An isoleucine on a helix of the target, a DUF2218 domain-containing protein from Paracoccus, sits among binder side chains that converge on it from neighbouring helices. Further along the target helix, charged residues mix with aromatic ones, and a loop runs alongside with backbone groups available for hydrogen bonding.

Target sequence: MISTARYPTPNASKYVQQLAKHFAHKIEVRAEADSAAFEMEAGSVRLRAEDGTFVARVEAEDAKGIINLRYVIDKHLVIFAFRDGFTGLEWRMADD

Starting minibinder, 84 residues: SVPTEDELARELKRILEKNPADEAARRAEELVRRVGVSPRNPDFRKFLKRFVREKKADPGGHGAKVAARFLINAVVALAAEAAR

Here is the predicted structure of the unmutated complex.
């Protein structure tokens, strides 16, 4: 199962880096200036900043995994982006 | 036949916004049954319980809005799995 979210923000690159730095304390994170990628027990996470937009993609075997990956991203991003009035990403299920 | 992801998300958002916490929870349980999701599913219960707590504390607050978003996202993922 695959899920994606897009969030227009001038802080897109900053949020990618903040998330990458946060998770790098616990797991191996592959990070570049505008992207990050890592694997968790529940599945994979891919983050990028794309022309003023924060973009996330998560992949897991089941809905439990998707919910877990979405939640660990959202609960941290809500804190980092509180000045944006951010209340969580609008996640969509994606076709394979 | 089956509601789209957008239709499901919009209906649940309306339920959570337009009703007091306990009535919203009752209607959310009815909705998940209609889309093939058990209202006893642990992930649904976790996020529903969080929503009820936040909505009772401050119905129009940031915490209630965040909790509603998390619940909608969980239900959409569970419904997509049930449809496979």
């Amino acid at each position: 199962m695959i899920s994606t979210a897009r969030y227009p923000t001038p802080n897109a690159s900053k949020y990618v880096q903040q998330l990458a730095k946060h998770f790098a304390h616990k797991i191996e994170v592959r990070a570049e200036a505008d992207s990050a990628a890592f694997e968790m027990e529940a599945g994979s996470v891919r983050l990028r900043a794309e022309d003023g937009t924060f973009v996330a993609r998560v992949e897991a075997e089941d809905a439990k995994g998707i919910i877990n990956l979405r939640y660990v991203i959202d609960k941290h991003l809500v804190i980092f982006a509180f000045r944006d009035g951010f209340t969580g990403l609008e996640w969509r299920m994606a076709d394979d | 036949s089956v509601p789209t992801e957008d239709e499901l998300a919009r209906e649940l958002k309306r339920i959570l916004e337009k009703n007091p916490a306990d009535e919203a929870a009752r209607r959310a349980e009815e909705l998940v049954r209609r889309v093939g999701v058990s209202p006893r599913n642990p992930d649904f219960r976790k996020f529903l319980k969080r929503f009820v707590r936040e909505k009772k504390a401050d119905p129009g607050g940031h915490g209630a809005k965040v909790a509603a978003r998390f619940l909608i996202n969980a239900v959409v993922a569970l419904a997509a799995e049930a449809a496979r």

All structures and binding outcomes here are computed, and none comes from an assay.

The isoleucine is the target's I67. The binder's fourth helix lies along the target helix and loop, its third helix approaches I67, and its first reaches the target's R92 and M93. Each variant is made from, and compared with, the best design so far, called the baseline.

## Variant 1: K65L/A77S

If the binder carries K65L/A77S, does its predicted binding get stronger?

Prediction: No, it weakens greatly, and the starting design remains the baseline.

Both mutations lie in the fourth helix. Leucine at 65 rests against target T87 as the lysine does. Serine at 77 keeps the contact with target I67 and adds a hydrogen bond to target R70. That bond may not repay the cost of burying a hydroxyl beside an isoleucine, although the lost lysine could also be responsible.

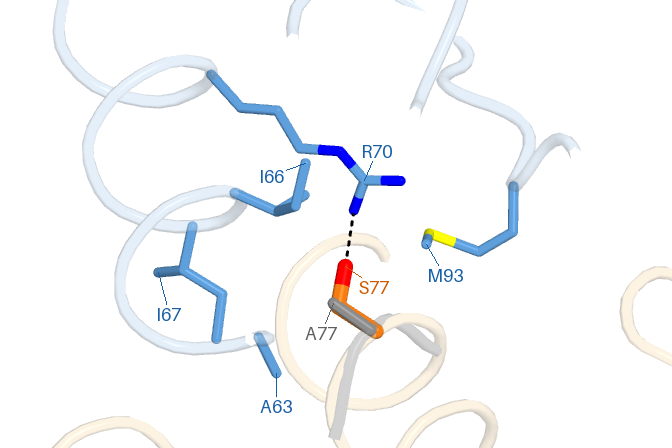
Binder mutation A77S near target I67 and R70, with the old side chain in gray, the new one in orange and target residues in blue. Throughout, dashed lines are the polar contacts of just the one model drawn; only those that persist from model to model count as bonds in the text.

## Variant 2: E5I/A77V

Is E5I/A77V positive, negative or null for modelled affinity?

Prediction: Negative, most likely.

In the first helix, binder E5 touches target R92 and M93 and hydrogen-bonds to the latter's backbone, whereas isoleucine makes no lasting contact. Valine at 77 reaches beyond target I67 to A63, I66, R70 and M93, but binder A80 leaves target M93 and binder E81 leaves target M1. The lost bond, crowding by the valine, or both could explain the decline.

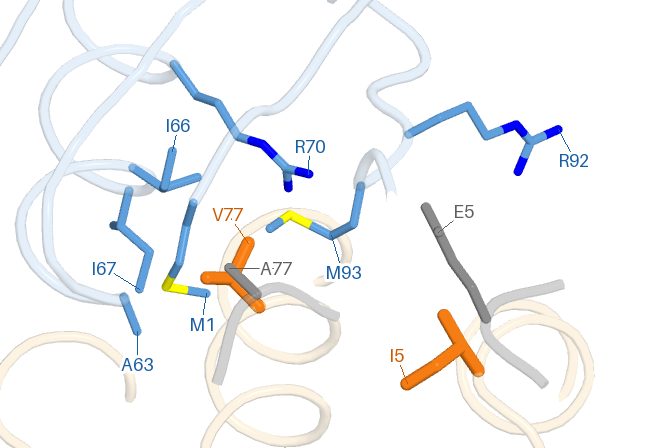
Binder mutations E5I/A77V with target I67, R70, R92 and M93.

## Variant 3: F70Y/A74W

Relative to the baseline, should we expect F70Y/A74W to bind more tightly or more loosely?

Prediction: Far more loosely.

Binder F70, in the fourth helix, lies against target Y71 and D74, and tyrosine keeps only Y71. A turn later, tryptophan takes over the alanine's contact with target I67, while binder D43 and F47 lose theirs. The large indole may wedge the third helix away, but the pairing leaves the blame unassigned.

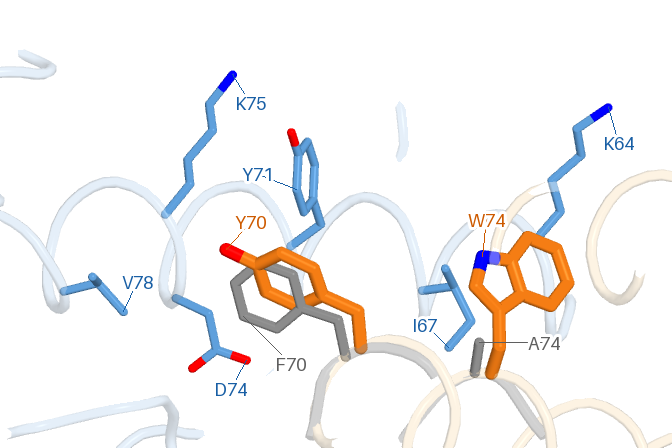
Binder mutations F70Y/A74W with target I67, Y71 and D74.

## Variant 4: R69Y

True or false: R69Y weakens predicted binding?

Prediction: True, it becomes weaker.

From the fourth helix, binder R69 lies along G88 and E90 in the target loop. Tyrosine keeps these, adds target L89 and hydrogen-bonds to the backbone of L89 and E90. However, binder N73 loses its own bond to target L89, and binder K65 leaves target T87. The new interactions seem to displace more useful ones.

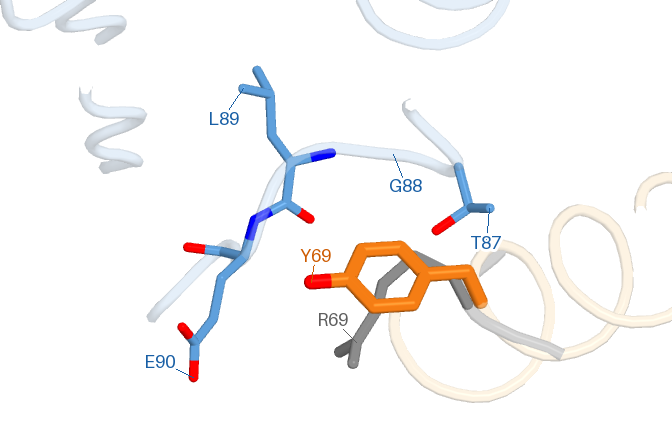
Binder mutation R69Y with target G88, L89 and E90.

## Variant 5: V2L

With V2L, does the binder hold the target more strongly in the model?

Prediction: Yes, it does, and this variant becomes the baseline.

Position 2 is in a loop at the binder's amino terminus, where neither valine nor leucine steadily touches the target. Elsewhere, binder R69 gains a contact with target L89. The effect is presumably indirect, and the contacts do not show how it arises.

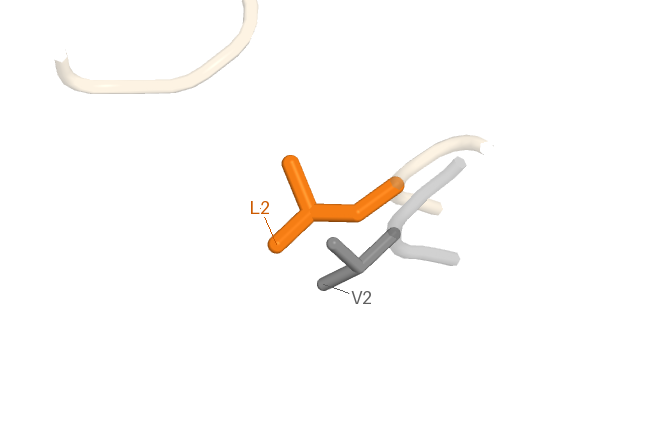
Binder mutation V2L, with no target residue near enough to draw.

## Variant 6: D43E/F47L

How does D43E/F47L rate for expected affinity: positive, negative or null?

Prediction: Null, most likely, so the baseline keeps V2L alone.

Both positions are in the third helix. The longer glutamate at 43 reaches target K64 as well as I67. Binder F47 covers target I67 and Y71, while leucine only grazes I67. Either the mutations offset each other or neither matters much.

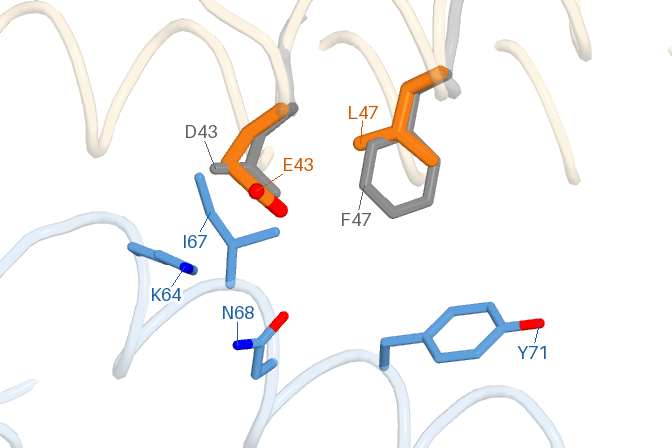
Binder mutations D43E/F47L with target K64, I67 and Y71.

## Variant 7: R69L

Is R69L predicted to be a tighter or a looser binder than the baseline?

Prediction: Looser.

Binder R69 now spans target G88, L89 and E90, and leucine reaches only G88. Binder H62 also loses target F82. Since tyrosine fares worse here too, arginine's flexible length and its positive charge near target E90 probably suit this loop.

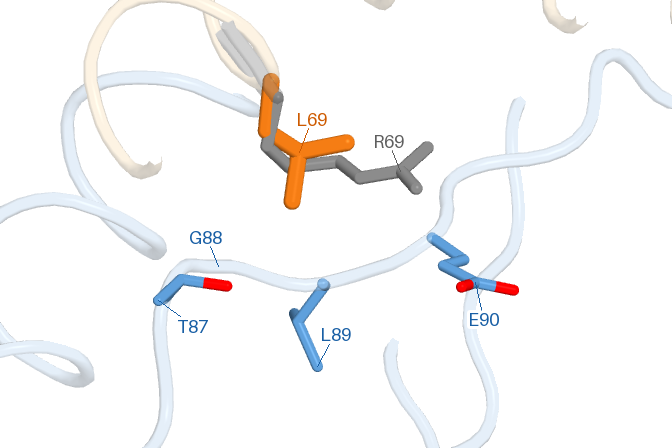
Binder mutation R69L with target G88, L89 and E90.

## Variant 8: F70Q

True or false: F70Q lowers computed affinity?

Prediction: False; it hardly shifts, and the mutation is not kept.

The baseline's phenylalanine touches target Y71, D74 and V78, and glutamine retains only Y71. Meanwhile binder D43 gains a salt bridge to target K64. That may compensate, or the ring may contribute less than its broad contact suggests.

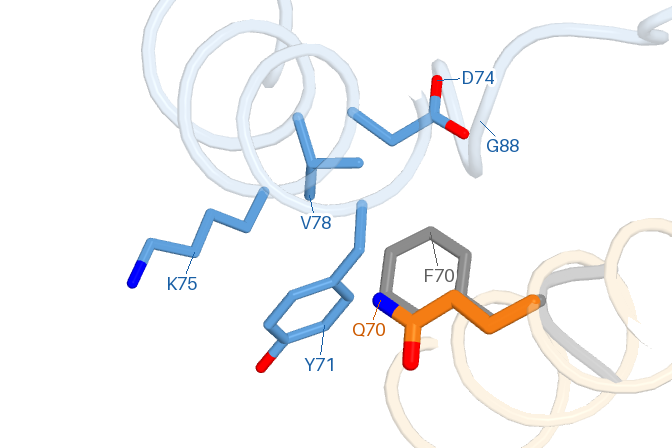
Binder mutation F70Q with target Y71, D74 and V78.

## Variant 9: D43E

If the baseline takes D43E by itself, does modelled binding strengthen?

Prediction: No, it stays about the same.

Glutamate keeps the negative charge and again adds target K64 to the contact with I67. This clarifies variant 6: with no gain from D43E to mask a loss, F47L probably costs little, at least alongside glutamate.

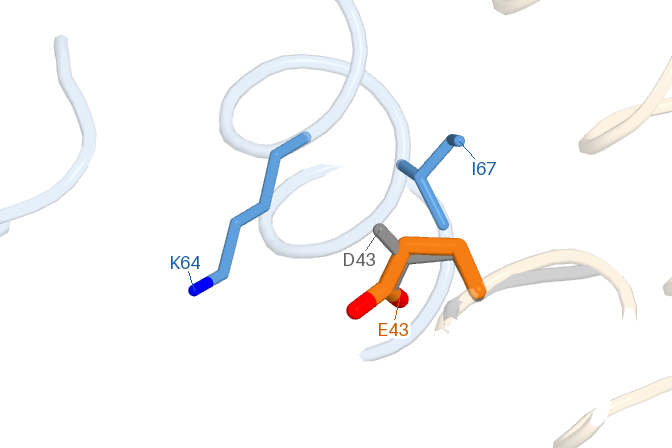
Binder mutation D43E with target K64 and I67.

## Variant 10: L78M/E81D

Positive, negative or null: what does L78M/E81D do to predicted affinity?

Prediction: Negative, most likely.

Near the end of the fourth helix, methionine at 78 meets target I67 just as leucine does. Aspartate at 81 still touches target M1 and A63, keeps the hydrogen bond to the A63 backbone, and is no longer close to the like charge of target D62. These changes look harmless, so the contacts leave the loss unexplained.

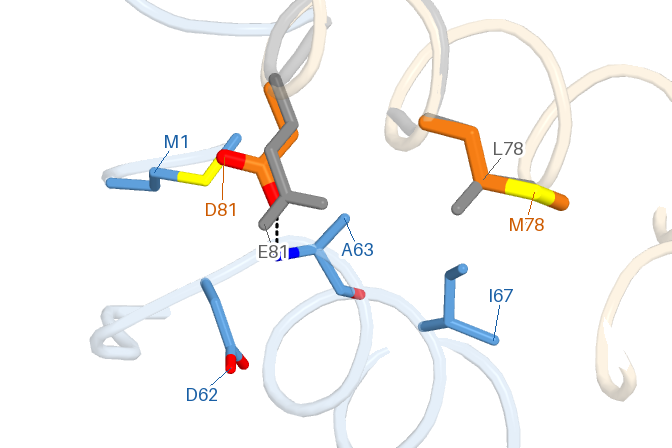
Binder mutations L78M/E81D with target M1, D62, A63 and I67.

## Variant 11: D43I

Compared with the baseline, is the D43I complex modelled as tighter or looser?

Prediction: Looser.

Isoleucine adds target K64 to the aspartate's contact with I67, the same partners that glutamate reaches without penalty. The difference is therefore likely to be chemical: a branched, nonpolar side chain may be a poor neighbour for the target's charged lysine.

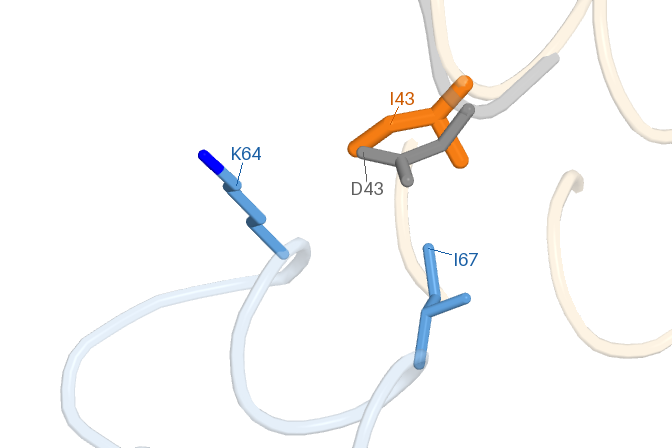
Binder mutation D43I with target K64 and I67.

## Variant 12: N73I

True or false: N73I is expected to make a weaker binder?

Prediction: True, and by a wide margin.

Midway along the fourth helix, binder N73 touches target W91 and hydrogen-bonds to the backbone of target L89. Isoleucine keeps W91 and a backbone hydrogen bond with target R70, against which it also leans, but its side chain cannot bond to L89. Binder H62, K65 and R69 lose interactions with the target loop too, suggesting that the asparagine's amide anchors this whole stretch.

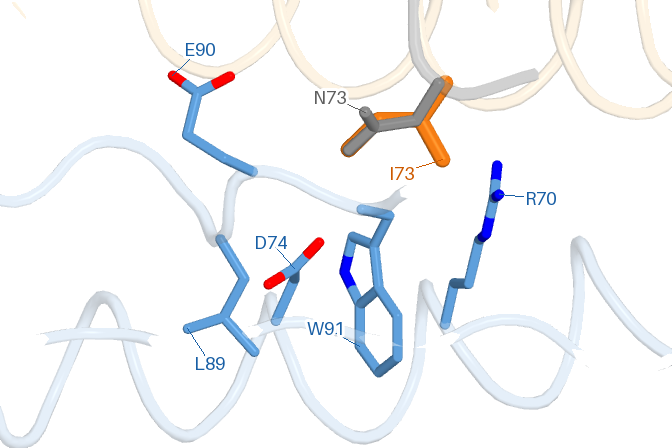
Binder mutation N73I with target R70, L89 and W91.

## Variant 13: D6N

Does a binder carrying D6N gain computed binding strength?

Prediction: No, it loses strength instead.

Binder D6, in the first helix, forms a salt bridge with target R92. Asparagine has nearly the same shape but no charge, and it only brushes the arginine. Binder R69 also loses target L89. The missing charge pair is the simplest explanation.

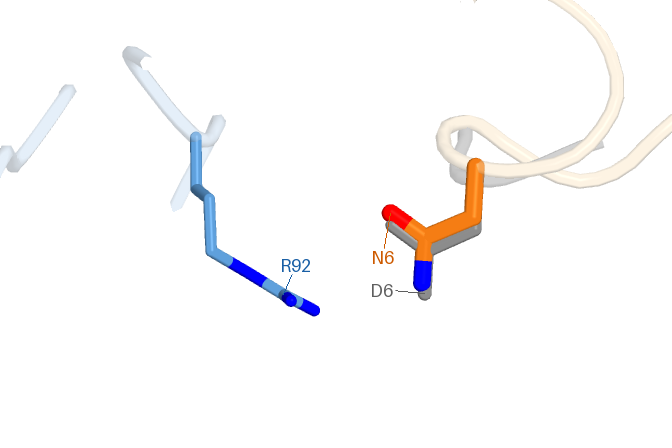
Binder mutation D6N with target R92.

## Variant 14: R50Q/A77L

Should we rate R50Q/A77L positive, negative or null for modelled affinity?

Prediction: Strongly negative, most likely.

At position 50 in the third helix, arginine and glutamine both merely skim target Y71. Leucine at 77 spreads from target I67 to A63, I66, R70 and M93, while binder E5 loses its hold on target R92 and M93. Serine, valine and leucine at 77 all accompany losses, which suggests a space best suited to alanine, though each comes with a second mutation.

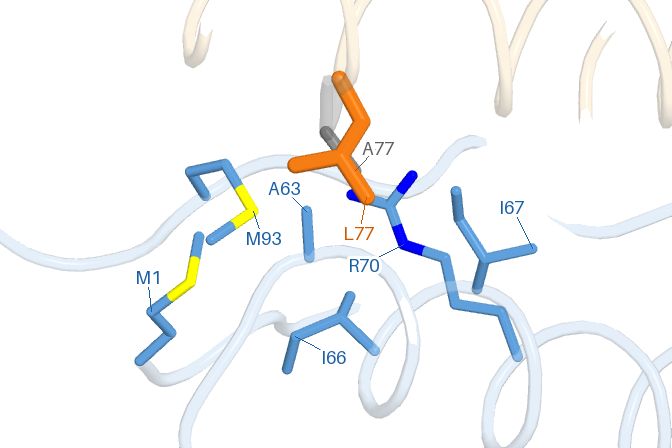
Binder mutation A77L with target A63, I66, I67, R70 and M93.

## Variant 15: E81L

Against the baseline, is predicted binding tighter or looser with E81L?

Prediction: Much looser.

Leucine stays against target A63 but gives up the glutamate's hydrogen bond to that backbone and its contact with target M1. Binder A80 also leaves target M93. These losses apparently outweigh both the removal of a like charge near target D62 and a new salt bridge from binder D43 to target K64.

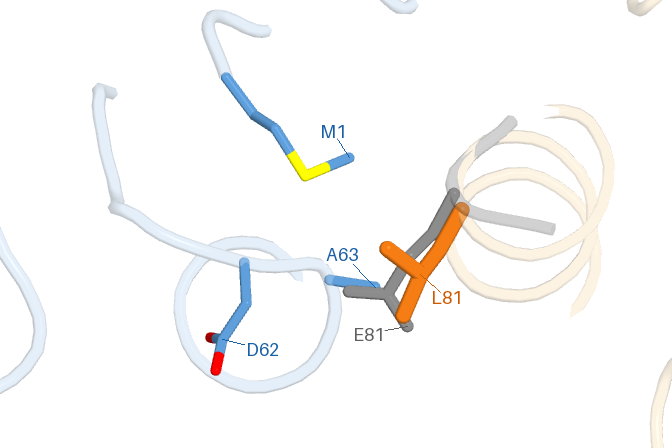
Binder mutation E81L with target M1, D62 and A63.

## Variant 16: V66A/E81D

True or false: V66A/E81D weakens binding in the model?

Prediction: True, it weakens.

In the fourth helix, binder V66 touches target V78 and T87, and the smaller alanine loses V78. Aspartate at 81 again holds target M1 and A63. Binder H62 gains target T87 and binder R84 bonds to the backbone of target E61, without rescuing the variant. Either shortened side chain could be the cause.

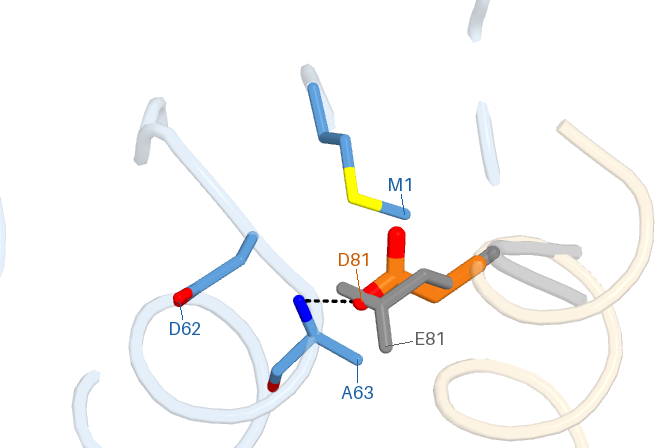
Binder mutation E81D with target M1, D62 and A63.

## Variant 17: D43Q

If the binder carries D43Q, should we expect stronger binding?

Prediction: No, it stays much as it is.

Glutamine touches target K64 in addition to the aspartate's I67. Aspartate, glutamate and glutamine perform alike while isoleucine does worse, so polarity seems to matter more here than negative charge.

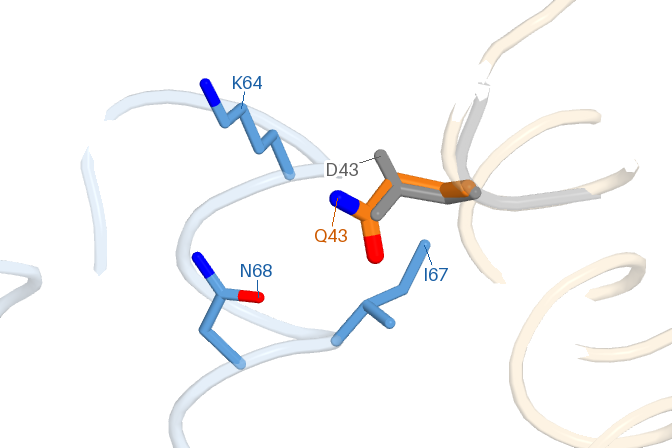
Binder mutation D43Q with target K64, I67 and N68.

## Variant 18: E54K/V76T

Is E54K/V76T positive, negative or null for computed affinity?

Prediction: Strongly positive, most likely, and both mutations join the baseline.

Position 54, in the third helix, has no steady target contact with either side chain. In the fourth helix, binder V76 only grazes target M93, whereas the similarly shaped threonine hydrogen-bonds to target R70. Binder D43 gains a salt bridge to target K64, binder F70 meets target K75, and binder N73 bonds to target D74. A hydroxyl added without extra bulk is a plausible cause, but the charge reversal at 54 may help indirectly, and neither is tested alone.

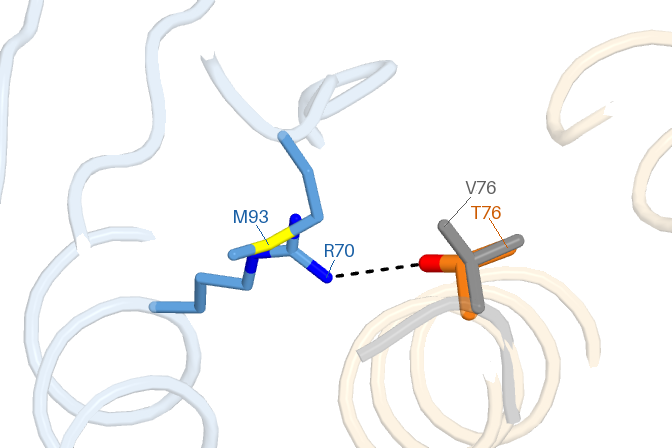
Binder mutation V76T with target R70 and M93.

## What this target wants

The best design overall is V2L/E54K/V76T, predicted to bind far better than the start, with a confidently modelled interface.

Final sequence: SLPTEDELARELKRILEKNPADEAARRAEELVRRVGVSPRNPDFRKFLKRFVRKKKADPGGHGAKVAARFLINAVTALAAEAAR

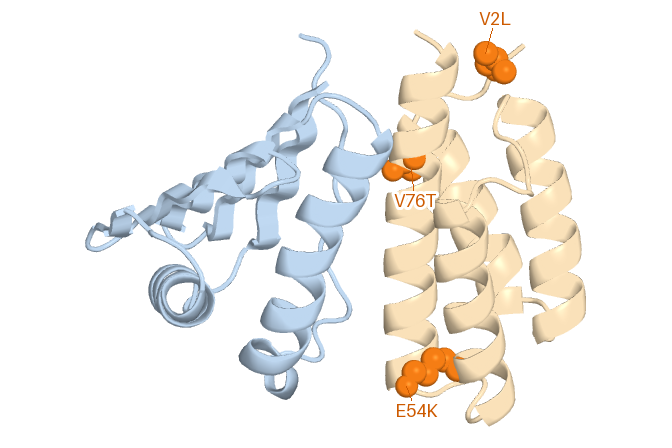
The final complex, with the target in pale blue, the binder in pale orange and the side chains that differ from the start as orange spheres.

The predictions favor a fourth helix that fits closely against target I67 and offers polar groups to the surrounding backbone. The clearest preferences are for asparagine at binder position 73, bonded to target L89, and glutamate at 81, bonded to target A63. Arginine at 69 suits the target loop. Aspartate at 6 is preferred to asparagine, although its salt bridge is absent from the final model. Threonine at 76, facing target R70, is favored together with lysine at 54, and leucine at 2 helps for reasons that remain unclear.

Binder position 43 accepts several polar side chains, and the rings at 47 and 70 appear replaceable by leucine and glutamine, respectively. Alanine looks safest at 74 and 77, on evidence from paired mutations only. Above all, the predictions argue against nonpolar replacements at binder positions 43, 69, 73 and 81, and against gaining contacts at the expense of existing hydrogen bonds to the target's backbone.